User: The target is peptide-methionine (S)-S-oxide reductase from Paracoccus, an enzyme that repairs oxidized methionine. Where does this 72-residue minibinder sit on it?

Target: MVQSSGFGGGCHWCTEAVFQSLRGVMDVKQGFIASSPPHDSFSEAVAVTWDPALITFDDLIAVHLATHSSASHHKMRGKYRSAIYVHDAADGEAARRIIDMIAQQTDSDIVTEVLSFEAFKPSDTRFKDYYVRNRNGPFCEAYIEPKLALLRQRFAGLWLDAATDV

Starting binder: QFSKADRKLIRRLIRYAEQQSGASYSTLMDIAKKSSSVEEVVKNLKKYLKSIGAGDDVLIELQKFLDMHQYQ

In silico complex, binder last:
Amino acid sequence: MVQSSGFGGGCHWCTEAVFQSLRGVMDVKQGFIASSPPHDSFSEAVAVTWDPALITFDDLIAVHLATHSSASHHKMRGKYRSAIYVHDAADGEAARRIIDMIAQQTDSDIVTEVLSFEAFKPSDTRFKDYYVRNRNGPFCEAYIEPKLALLRQRFAGLWLDAATDV
Amino acid sequence: QFSKADRKLIRRLIRYAEQQSGASYSTLMDIAKKSSSVEEVVKNLKKYLKSIGAGDDVLIELQKFLDMHQYQ
């Protein structure tokens, strides 16, 4: 049985690449997510579908918090709202618990919010699968490759074990 | 002036812009040399590229560079 949530907290080209690189992630939709007021504006995010037998919600949240500025009240927060978007209260409680545990373990003030998933607006299709299409480009070198290097180093067990391009 | 890291980023932006628009490297580099910040480089490159008819996808990517530079 598949599970799904939204993840925001940086440019959705970068976030798309991070989640596409993880084992057990079945689909990543690049776009914008809105929640309920006061978070009802669309903010850059991805909608992720995964197989919970292969990767857990705990793992996805840990990866997300490690690969964006999850402890910074950034001036770009309207465009890059730091959030986990959930479809029900049980997932909301789980996400808050996971964030709190990570915050305690790392002694950091994590600003990432747990919000309801209320609406999704897809990106222009020209930018879908941005990393796959632009691997050697300057954006990927500057902003995506460092995040993927972090995943290979700190989350090696979650890294997609295919030696093939997608 | 520009840090070593910023110069590397600027050179990569110029190569990208050259490849996507056909604008000459020397023209794009001159624009960058007249600029005093990475923000100004991106702004001036976008203005020039728009004036020669570059597609909006090039302009959007340059804006993403600026956004990520400021976000970091």
């Amino acid at each position: 049985m598949v599970q799904s949530s939204g993840f925001g907290g940086g440019c959705h080209w970068c976030t798309e690449a991070v989640f596409q690189s993880l084992r057990g992630v079945m689909d990543v939709k690049q776009g914008f997510i809105a929640s309920s007021p006061p978070h009802d504006s669309f903010s850059e995010a991805v909608a992720v579908t995964w197989d919970p037998a292969l990767i857990t919600f705990d793992d996805l949240i840990a990866v997300h918090l490690a690969t964006h500025s999850s402890a910074s009240h950034h001036k770009m927060r309207g465009k890059y709202r730091s959030a986990i978007y959930v479809h029900d209260a049980a997932d909301g409680e789980a996400a808050r618990r996971i964030i709190d545990m990570i915050a305690q373990q790392t002694d950091s003030d994590i600003v990432t919010e747990v919000l309801s998933f209320e609406a999704f607006k897809p990106s222009d299709t020209r930018f879908k699968d941005y990393y796959v299409r632009n691997r050697n480009g300057p954006f990927c070198e500057a902003y995506i490759e460092p995040k993927l290097a972090l995943l290979r180093q700190r989350f090696a067990g979650l890294w997609l074990d295919a030696a093939t391009d997608v | 002036q520009f840090s070593k890291a910023d110069r590397k980023l600027i050179r990569r932006l110029i190569r990208y812009a050259e490849q996507q628009s056909g604008a000459s490297y020397s023209t794009l580099m001159d624009i960058a040399k007249k600029s005093s910040s990475v923000e100004e480089v991106v702004k001036n490159l976008k203005k020039y590229l728009k004036s020669i008819g570059a597609g909006d996808d090039v302009l959007i990517e340059l804006q993403k560079f600026l956004d990520m530079h400021q976000y970091q």

Expert: It covers an aromatic-rich site around the target's Cys11, lined by Trp13, Tyr80, Phe127, Phe139 and Tyr143. Binder helix 4 makes most of the contacts, while helix 1 reaches the target's Pro138 and Glu141. All structures and outcomes here are computed, not measured.

User: What does the first step, Ile60Asp in the binder, do?

Expert: Predicted binding is weaker. Ile60, on helix 4, lies against the target's Trp13 and Phe127, whereas aspartate reaches only Phe127. A small charged group probably suits these rings poorly.

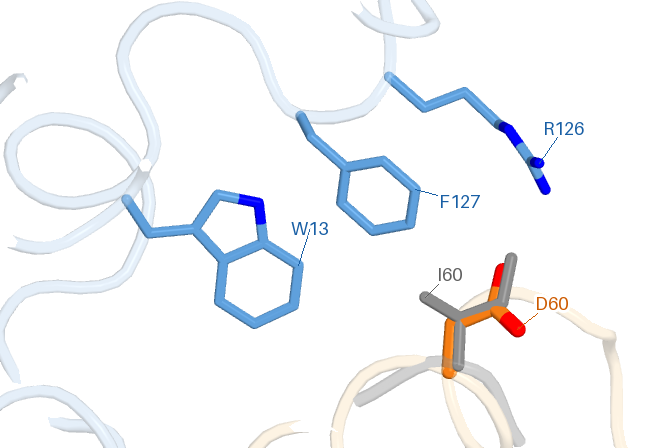
Ile60Asp, with the old side chain gray, the new one orange, and target Trp13, Arg126 and Phe127 blue. Here and below, any dashes link polar atoms that lie close in one sampled model; the text follows the consensus of the predictions, so the two can differ.

User: What about Arg12Glu, Lys64Gly and Phe65Tyr together?

Expert: This variant is predicted to bind more weakly. On helix 1, Glu12 puts a like charge beside the target's Glu141, where arginine forms a salt bridge. Gly64 gives up lysine's bridge to target Glu44 and most of its packing. Tyr65 hydrogen-bonds to the target's Phe139 backbone but leaves Tyr143. No single replacement can be blamed.

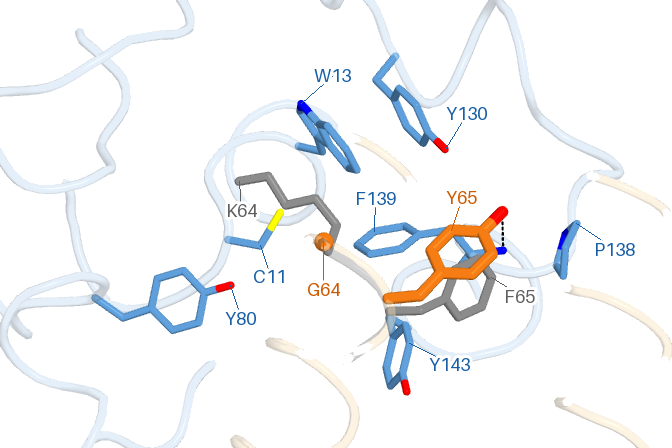
Phe65Tyr and Lys64Gly with target Cys11, Trp13, Phe139 and Tyr143.

User: And Arg12Tyr, Asp67Ile and Tyr71Ser?

Expert: Predicted binding weakens. Tyr12 and Ile67 still touch the target but cannot keep the salt bridges to its Glu141 and Lys79. Near the end of helix 4, Tyr71 nestles among target Gly10, Ser69, His74 and Tyr80; little serine retains only His74.

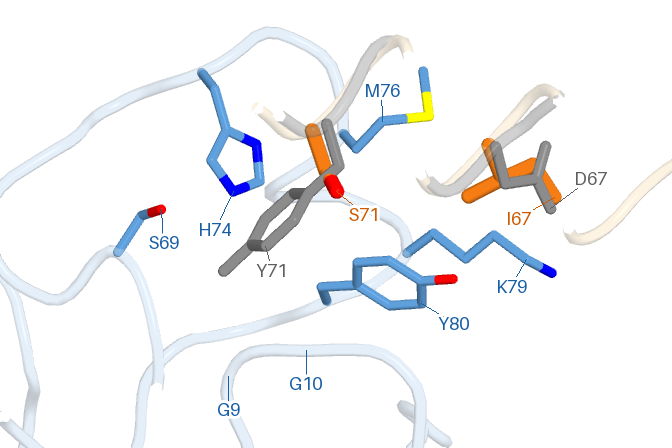
Tyr71Ser and Asp67Ile with target His74, Met76, Lys79 and Tyr80.

User: How do Gln19Glu and Phe65Gln fare?

Expert: Predicted binding is about the same, so the starting design remains the current lead. Position 19 has no lasting target contact either way. Gln65 loses phenylalanine's contacts with target Pro138, Phe139 and Tyr143, and the binder sits differently. The contacts do not explain the even result.

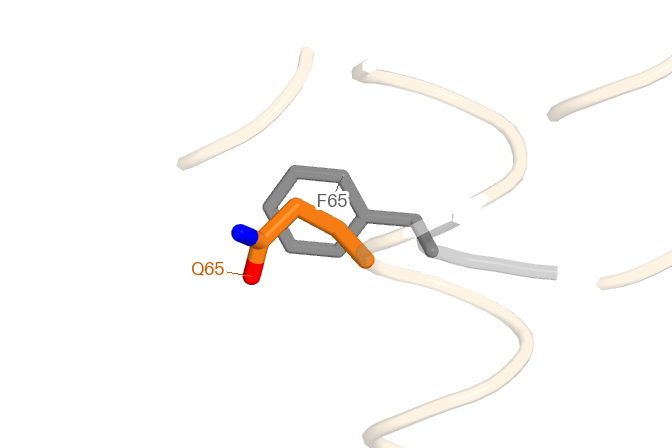
Phe65Gln, with the old binder laid onto the new pose and no target residue near enough to draw.

User: What happens with Arg12Glu, Lys64Arg and Phe65Tyr?

Expert: The design is predicted to bind more weakly. Glu12 loses hold of the target. Arg64 keeps the bridge to target Glu44 but brings its positive charge near Lys79, a possible repulsion. Tyr65 packs much as phenylalanine does.

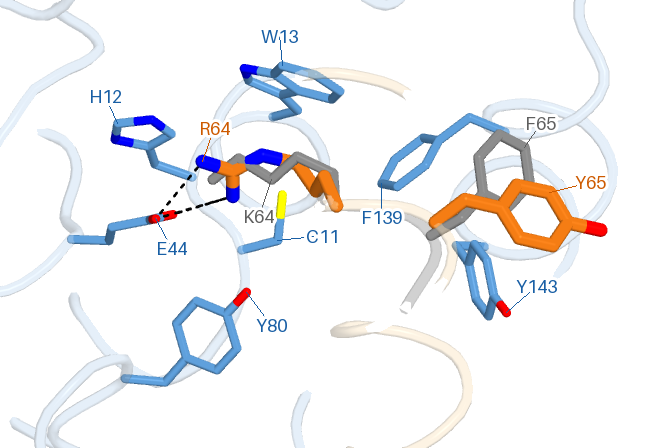
Lys64Arg and Phe65Tyr with target Trp13, Glu44, Phe139 and Tyr143.

User: And Met68Trp alone?

Expert: Predicted binding is weaker. Met68, on helix 4, fits among the target's Cys11, Tyr80, Phe139 and Tyr143. Tryptophan adds Gly10 and Cys14 to these, but binder Tyr71 loses its backbone hydrogen bond to target His74. The bulky ring may unsettle its neighbours.

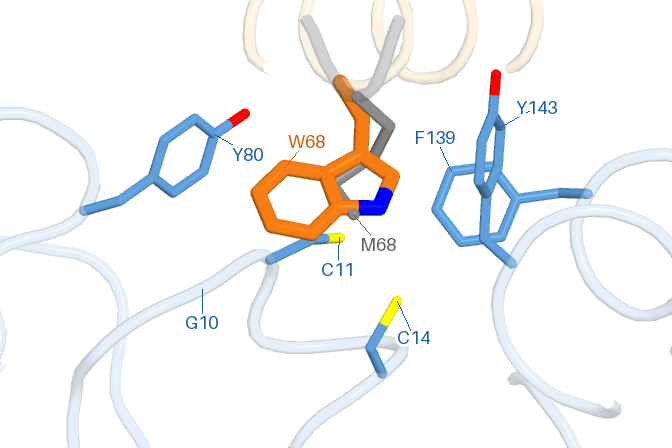
Met68Trp among target Cys11, Cys14, Tyr80, Phe139 and Tyr143.

User: What do Asp56Ser and Tyr71Thr do?

Expert: They leave predicted binding essentially unchanged and are not kept. Ser56 turns a salt bridge with target Arg126 into a hydrogen bond, and Thr71 touches only the target's His74 and Met76. New packing by binder Asp57 and Gln70 may compensate.

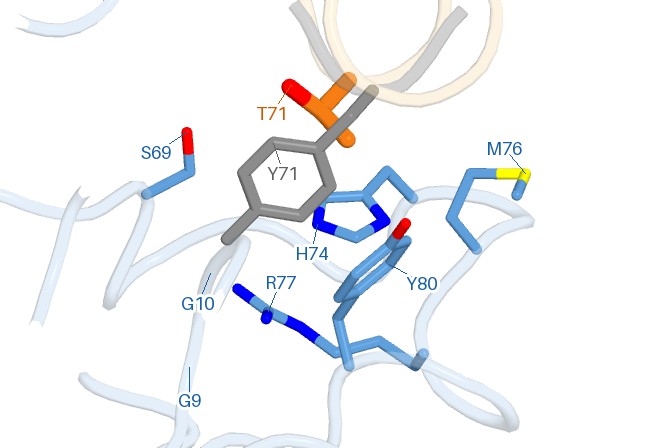
Tyr71Thr with target Gly10, His74, Met76 and Tyr80.

User: What about Ile60Phe with Lys64Asp?

Expert: Predicted binding is far weaker. No reliable placement emerges, so the new contacts are unknown. In the earlier arrangement, Asp64 would face the target's Glu44, plausibly turning attraction into repulsion, though the larger Phe60 could also contribute.

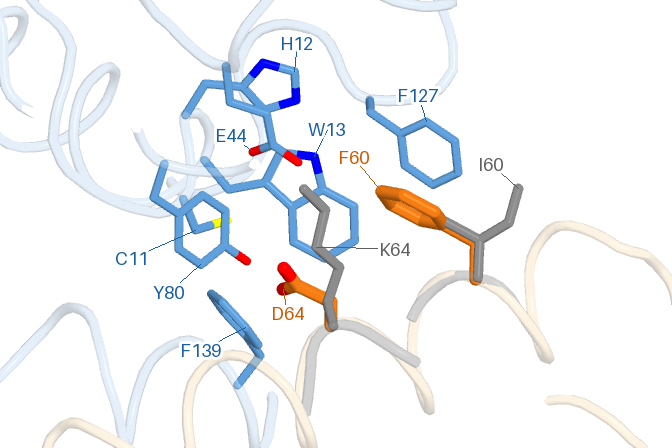
Lys64Asp and Ile60Phe laid onto the earlier pose, with target Trp13, Glu44 and Phe127.

User: And Tyr16Asp, Asp57Pro and Phe65Leu?

Expert: Predicted binding is similar, and the current lead stays. Asp16 and Pro57 preserve contact with target Pro138 and Phe127, respectively. Leu65 still offers a hydrophobic surface to target Phe139 and Tyr143 but leaves Pro138, which binder Leu13 now touches.

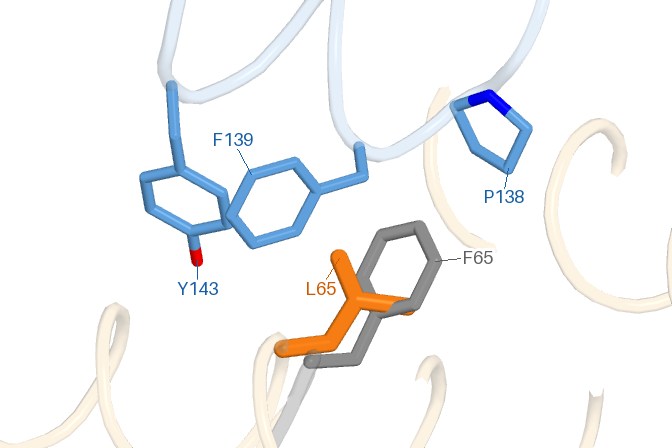
Phe65Leu with target Pro138, Phe139 and Tyr143.

User: How do Lys64Leu and Tyr71His compare?

Expert: The variant is predicted to bind more weakly. Leu64 rests against the target's Trp13, Tyr130 and Phe139 but cannot pair with Glu44. His71 holds none of tyrosine's contacts, the binder shifts, and its Asp67 loses the bridge to target Lys79.

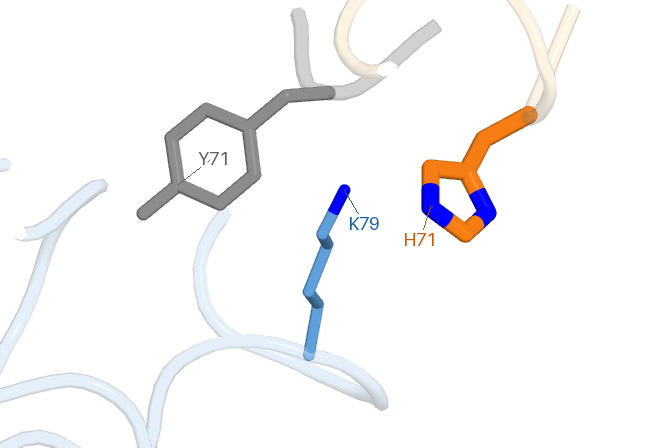
Tyr71His with target Lys79, the old binder laid onto the new pose.

User: What does Phe65Glu do?

Expert: It weakens predicted binding. The binder adopts another pose, with Glu65 making no stable contact. The target's largely nonpolar Pro138, Phe139 and Tyr143 probably offer a charge little return for shedding water.

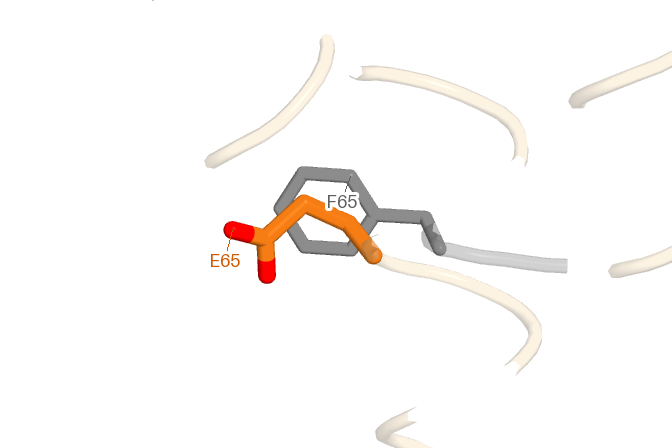
Phe65Glu, with the old binder overlaid on the new pose and no target residue within drawing range.

User: And Arg12Lys?

Expert: Predicted binding is weaker. Lysine keeps the charge but loses both the packing on target Pro138 and the bridge to Glu141, and the binder docks differently. Positive charge alone apparently cannot stand in for arginine.

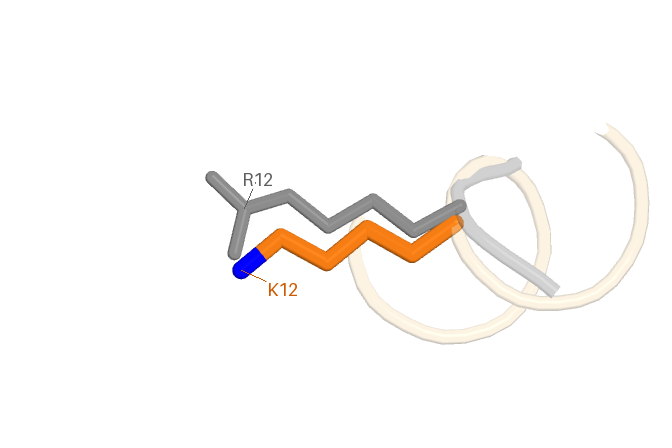
Arg12Lys, with the old binder superposed on the new pose and no target residue close enough to show.

User: What about Glu61Ile, Phe65Tyr and Tyr71Thr?

Expert: Predicted binding hardly changes, so none is carried forward. Ile61 trades a hydrogen bond to target Tyr130 for wider packing across Trp13, Phe127 and Tyr130. Tyr65 adds a hydrogen bond to the target's Phe139 backbone, while Thr71 loses tyrosine's hydrogen bonds. Gains and losses may cancel.

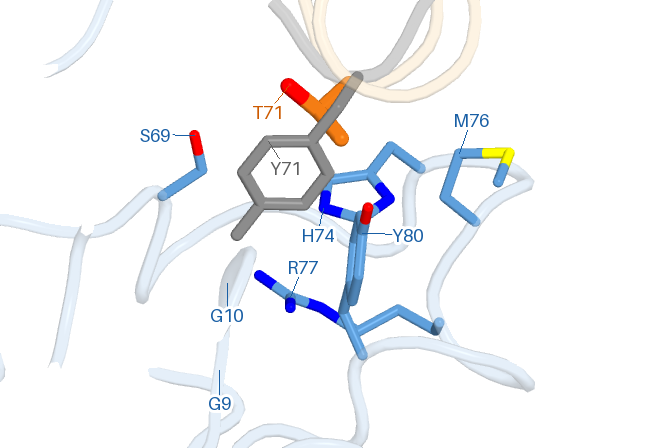
Tyr71Thr beside target His74, Met76, Arg77 and Tyr80.

User: And Tyr16Thr with Lys64His?

Expert: This design is predicted to bind more tightly and becomes the current lead. Thr16 only grazes the target's Pro138, on which tyrosine rests. His64 keeps target Trp13 but lacks lysine's Glu44 salt bridge. These thinner contacts do not explain the gain, and neither replacement is tested alone.

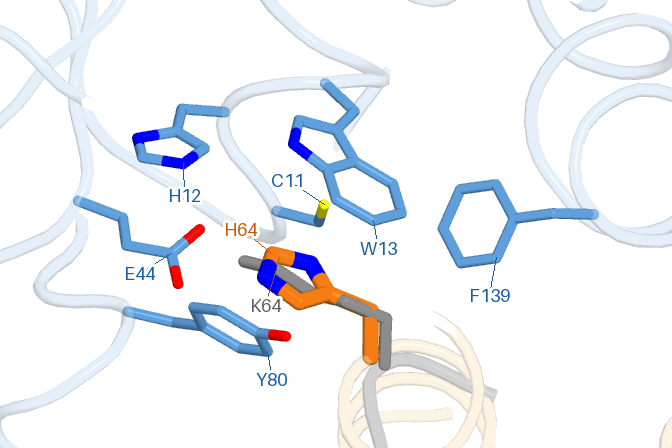
Lys64His with target Cys11, Trp13, Glu44 and Phe139.

User: From there, what does Phe65Met do?

Expert: Predicted binding is weaker. Methionine keeps the target's Pro138 and Phe139 but exchanges packing on Tyr143 for a backbone hydrogen bond. The flexible chain may fit less snugly in this setting.

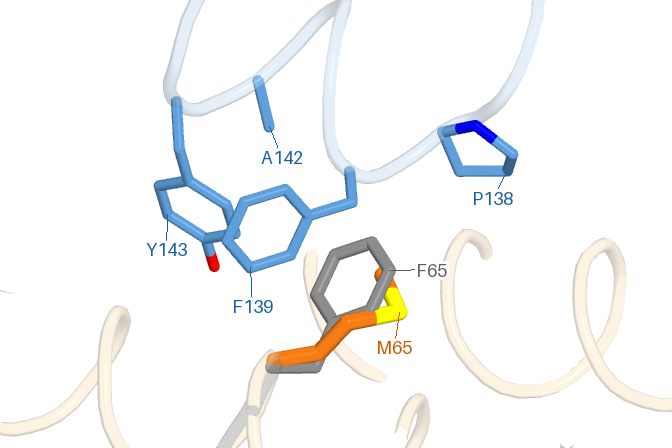
Phe65Met with target Pro138, Phe139, Ala142 and Tyr143.

User: How about Arg12Asn?

Expert: Predicted binding is stronger, and Asn12 joins the current lead. Going into this step, Arg12 touches target Pro138 and Ala142 and no longer bridges to Glu141, so its charge may be dispensable. The shorter asparagine keeps Pro138, while binder Phe65 picks up Ala142.

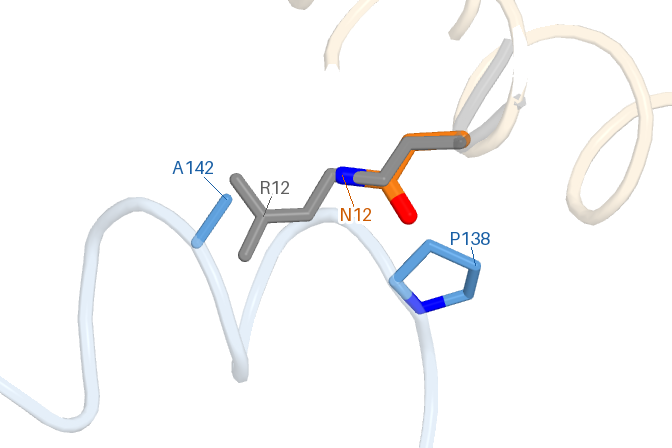
Arg12Asn with target Pro138 and Ala142.

User: And His64Ile with Phe65Leu?

Expert: The variant is predicted to bind far more weakly. Ile64 keeps target Trp13 and swaps Cys11 for Phe139, but has no polar group. Leu65 retains only Phe139, losing the target's Pro138, Ala142 and Tyr143. Leucine is tolerated in an earlier combination, which casts suspicion on Ile64 without isolating it.

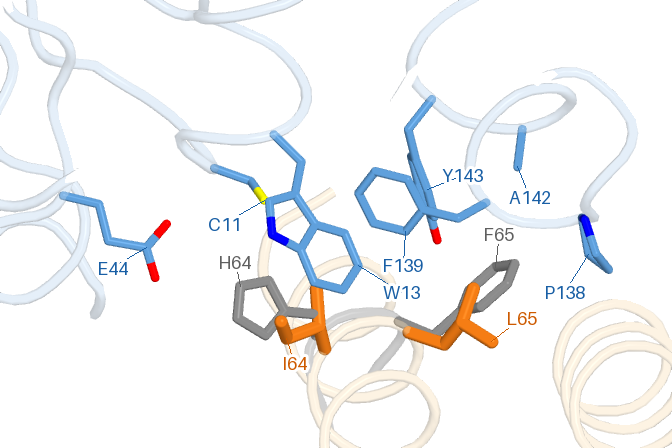
His64Ile and Phe65Leu with target Trp13, Glu44, Phe139 and Tyr143.

User: What do Tyr25Lys, Glu61Asn and Phe65Gln do?

Expert: Predicted binding is stronger, and all three are kept. Position 25, on helix 2, has no lasting target contact either way. Asn61 stays on target Trp13 and now hydrogen-bonds to Tyr130. Gln65 leaves the target's Pro138 and Ala142 but holds Phe139 and Tyr143, adding a backbone hydrogen bond to the latter. Binder His64 and Asp67 gain hydrogen bonds to target Glu44 and Tyr80, respectively. Together these polar links may explain the gain.

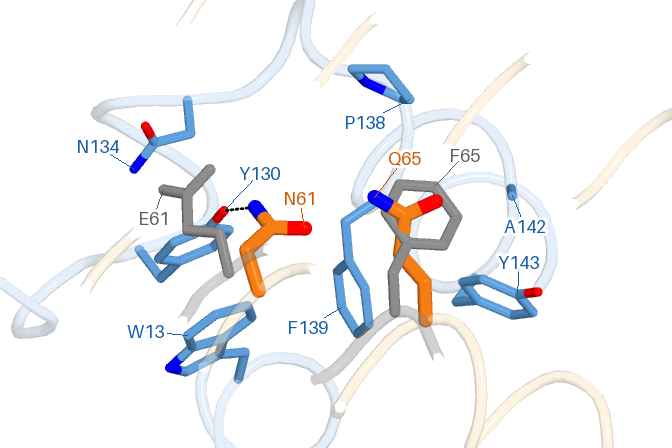
Phe65Gln and Glu61Asn with target Trp13, Tyr130, Phe139 and Tyr143.

User: And Asn12Trp?

Expert: Predicted binding is much weaker. Tryptophan extends beyond target Pro138 onto Glu141 and Ala142, but those new hydrogen bonds from binder His64 and Asp67 disappear. Bulk on helix 1 may nudge helix 4 out of its best fit.

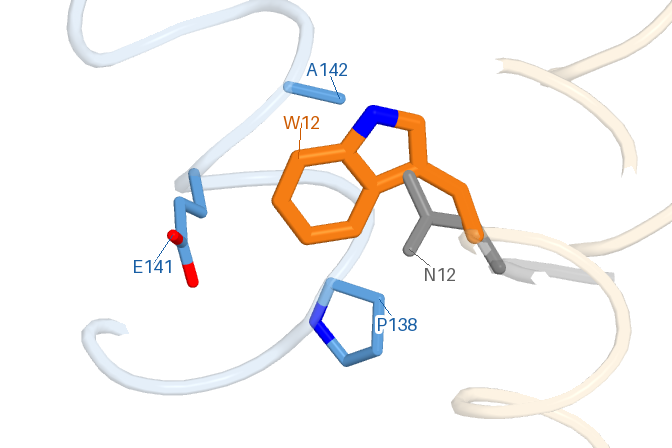
Asn12Trp with target Pro138, Glu141 and Ala142.

User: Which design is best overall?

Expert: The one carrying Arg12Asn, Tyr16Thr, Tyr25Lys, Glu61Asn, Lys64His and Phe65Gln, which is predicted to bind far more tightly than the start.

Final binder: QFSKADRKLIRNLIRTAEQQSGASKSTLMDIAKKSSSVEEVVKNLKKYLKSIGAGDDVLINLQHQLDMHQYQ

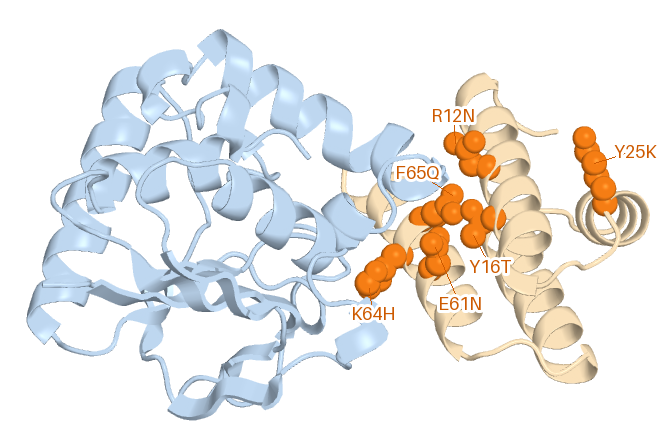
The final complex, with the target pale blue, the binder pale orange and the changed side chains as orange spheres.

User: What does this target want from a binder?

Expert: The predictions favor a helix 4 that combines hydrophobic packing with well-placed polar groups. Ile60 covers target Trp13 and Phe127, flexible Met68 sits beside target Cys11, and Tyr71 spans target Gly10, His74 and Tyr80. Acidic Asp56 and Asp67 pair with the target's Arg126 and Lys79.

Between them, the favored set is Asn61, His64 and Gln65, hydrogen-bonding to target Tyr130, Glu44 and Tyr143, though each is supported only in combination. On helix 1, compact Asn12 suits target Pro138, while Arg15 bridges to target Glu141.

The predictions disfavor acids at binder positions 60 and 65, and probably acidic or purely nonpolar residues at 64. They also disfavor tryptophan at 12 or 68, where extra local contact comes with lost hydrogen bonds elsewhere.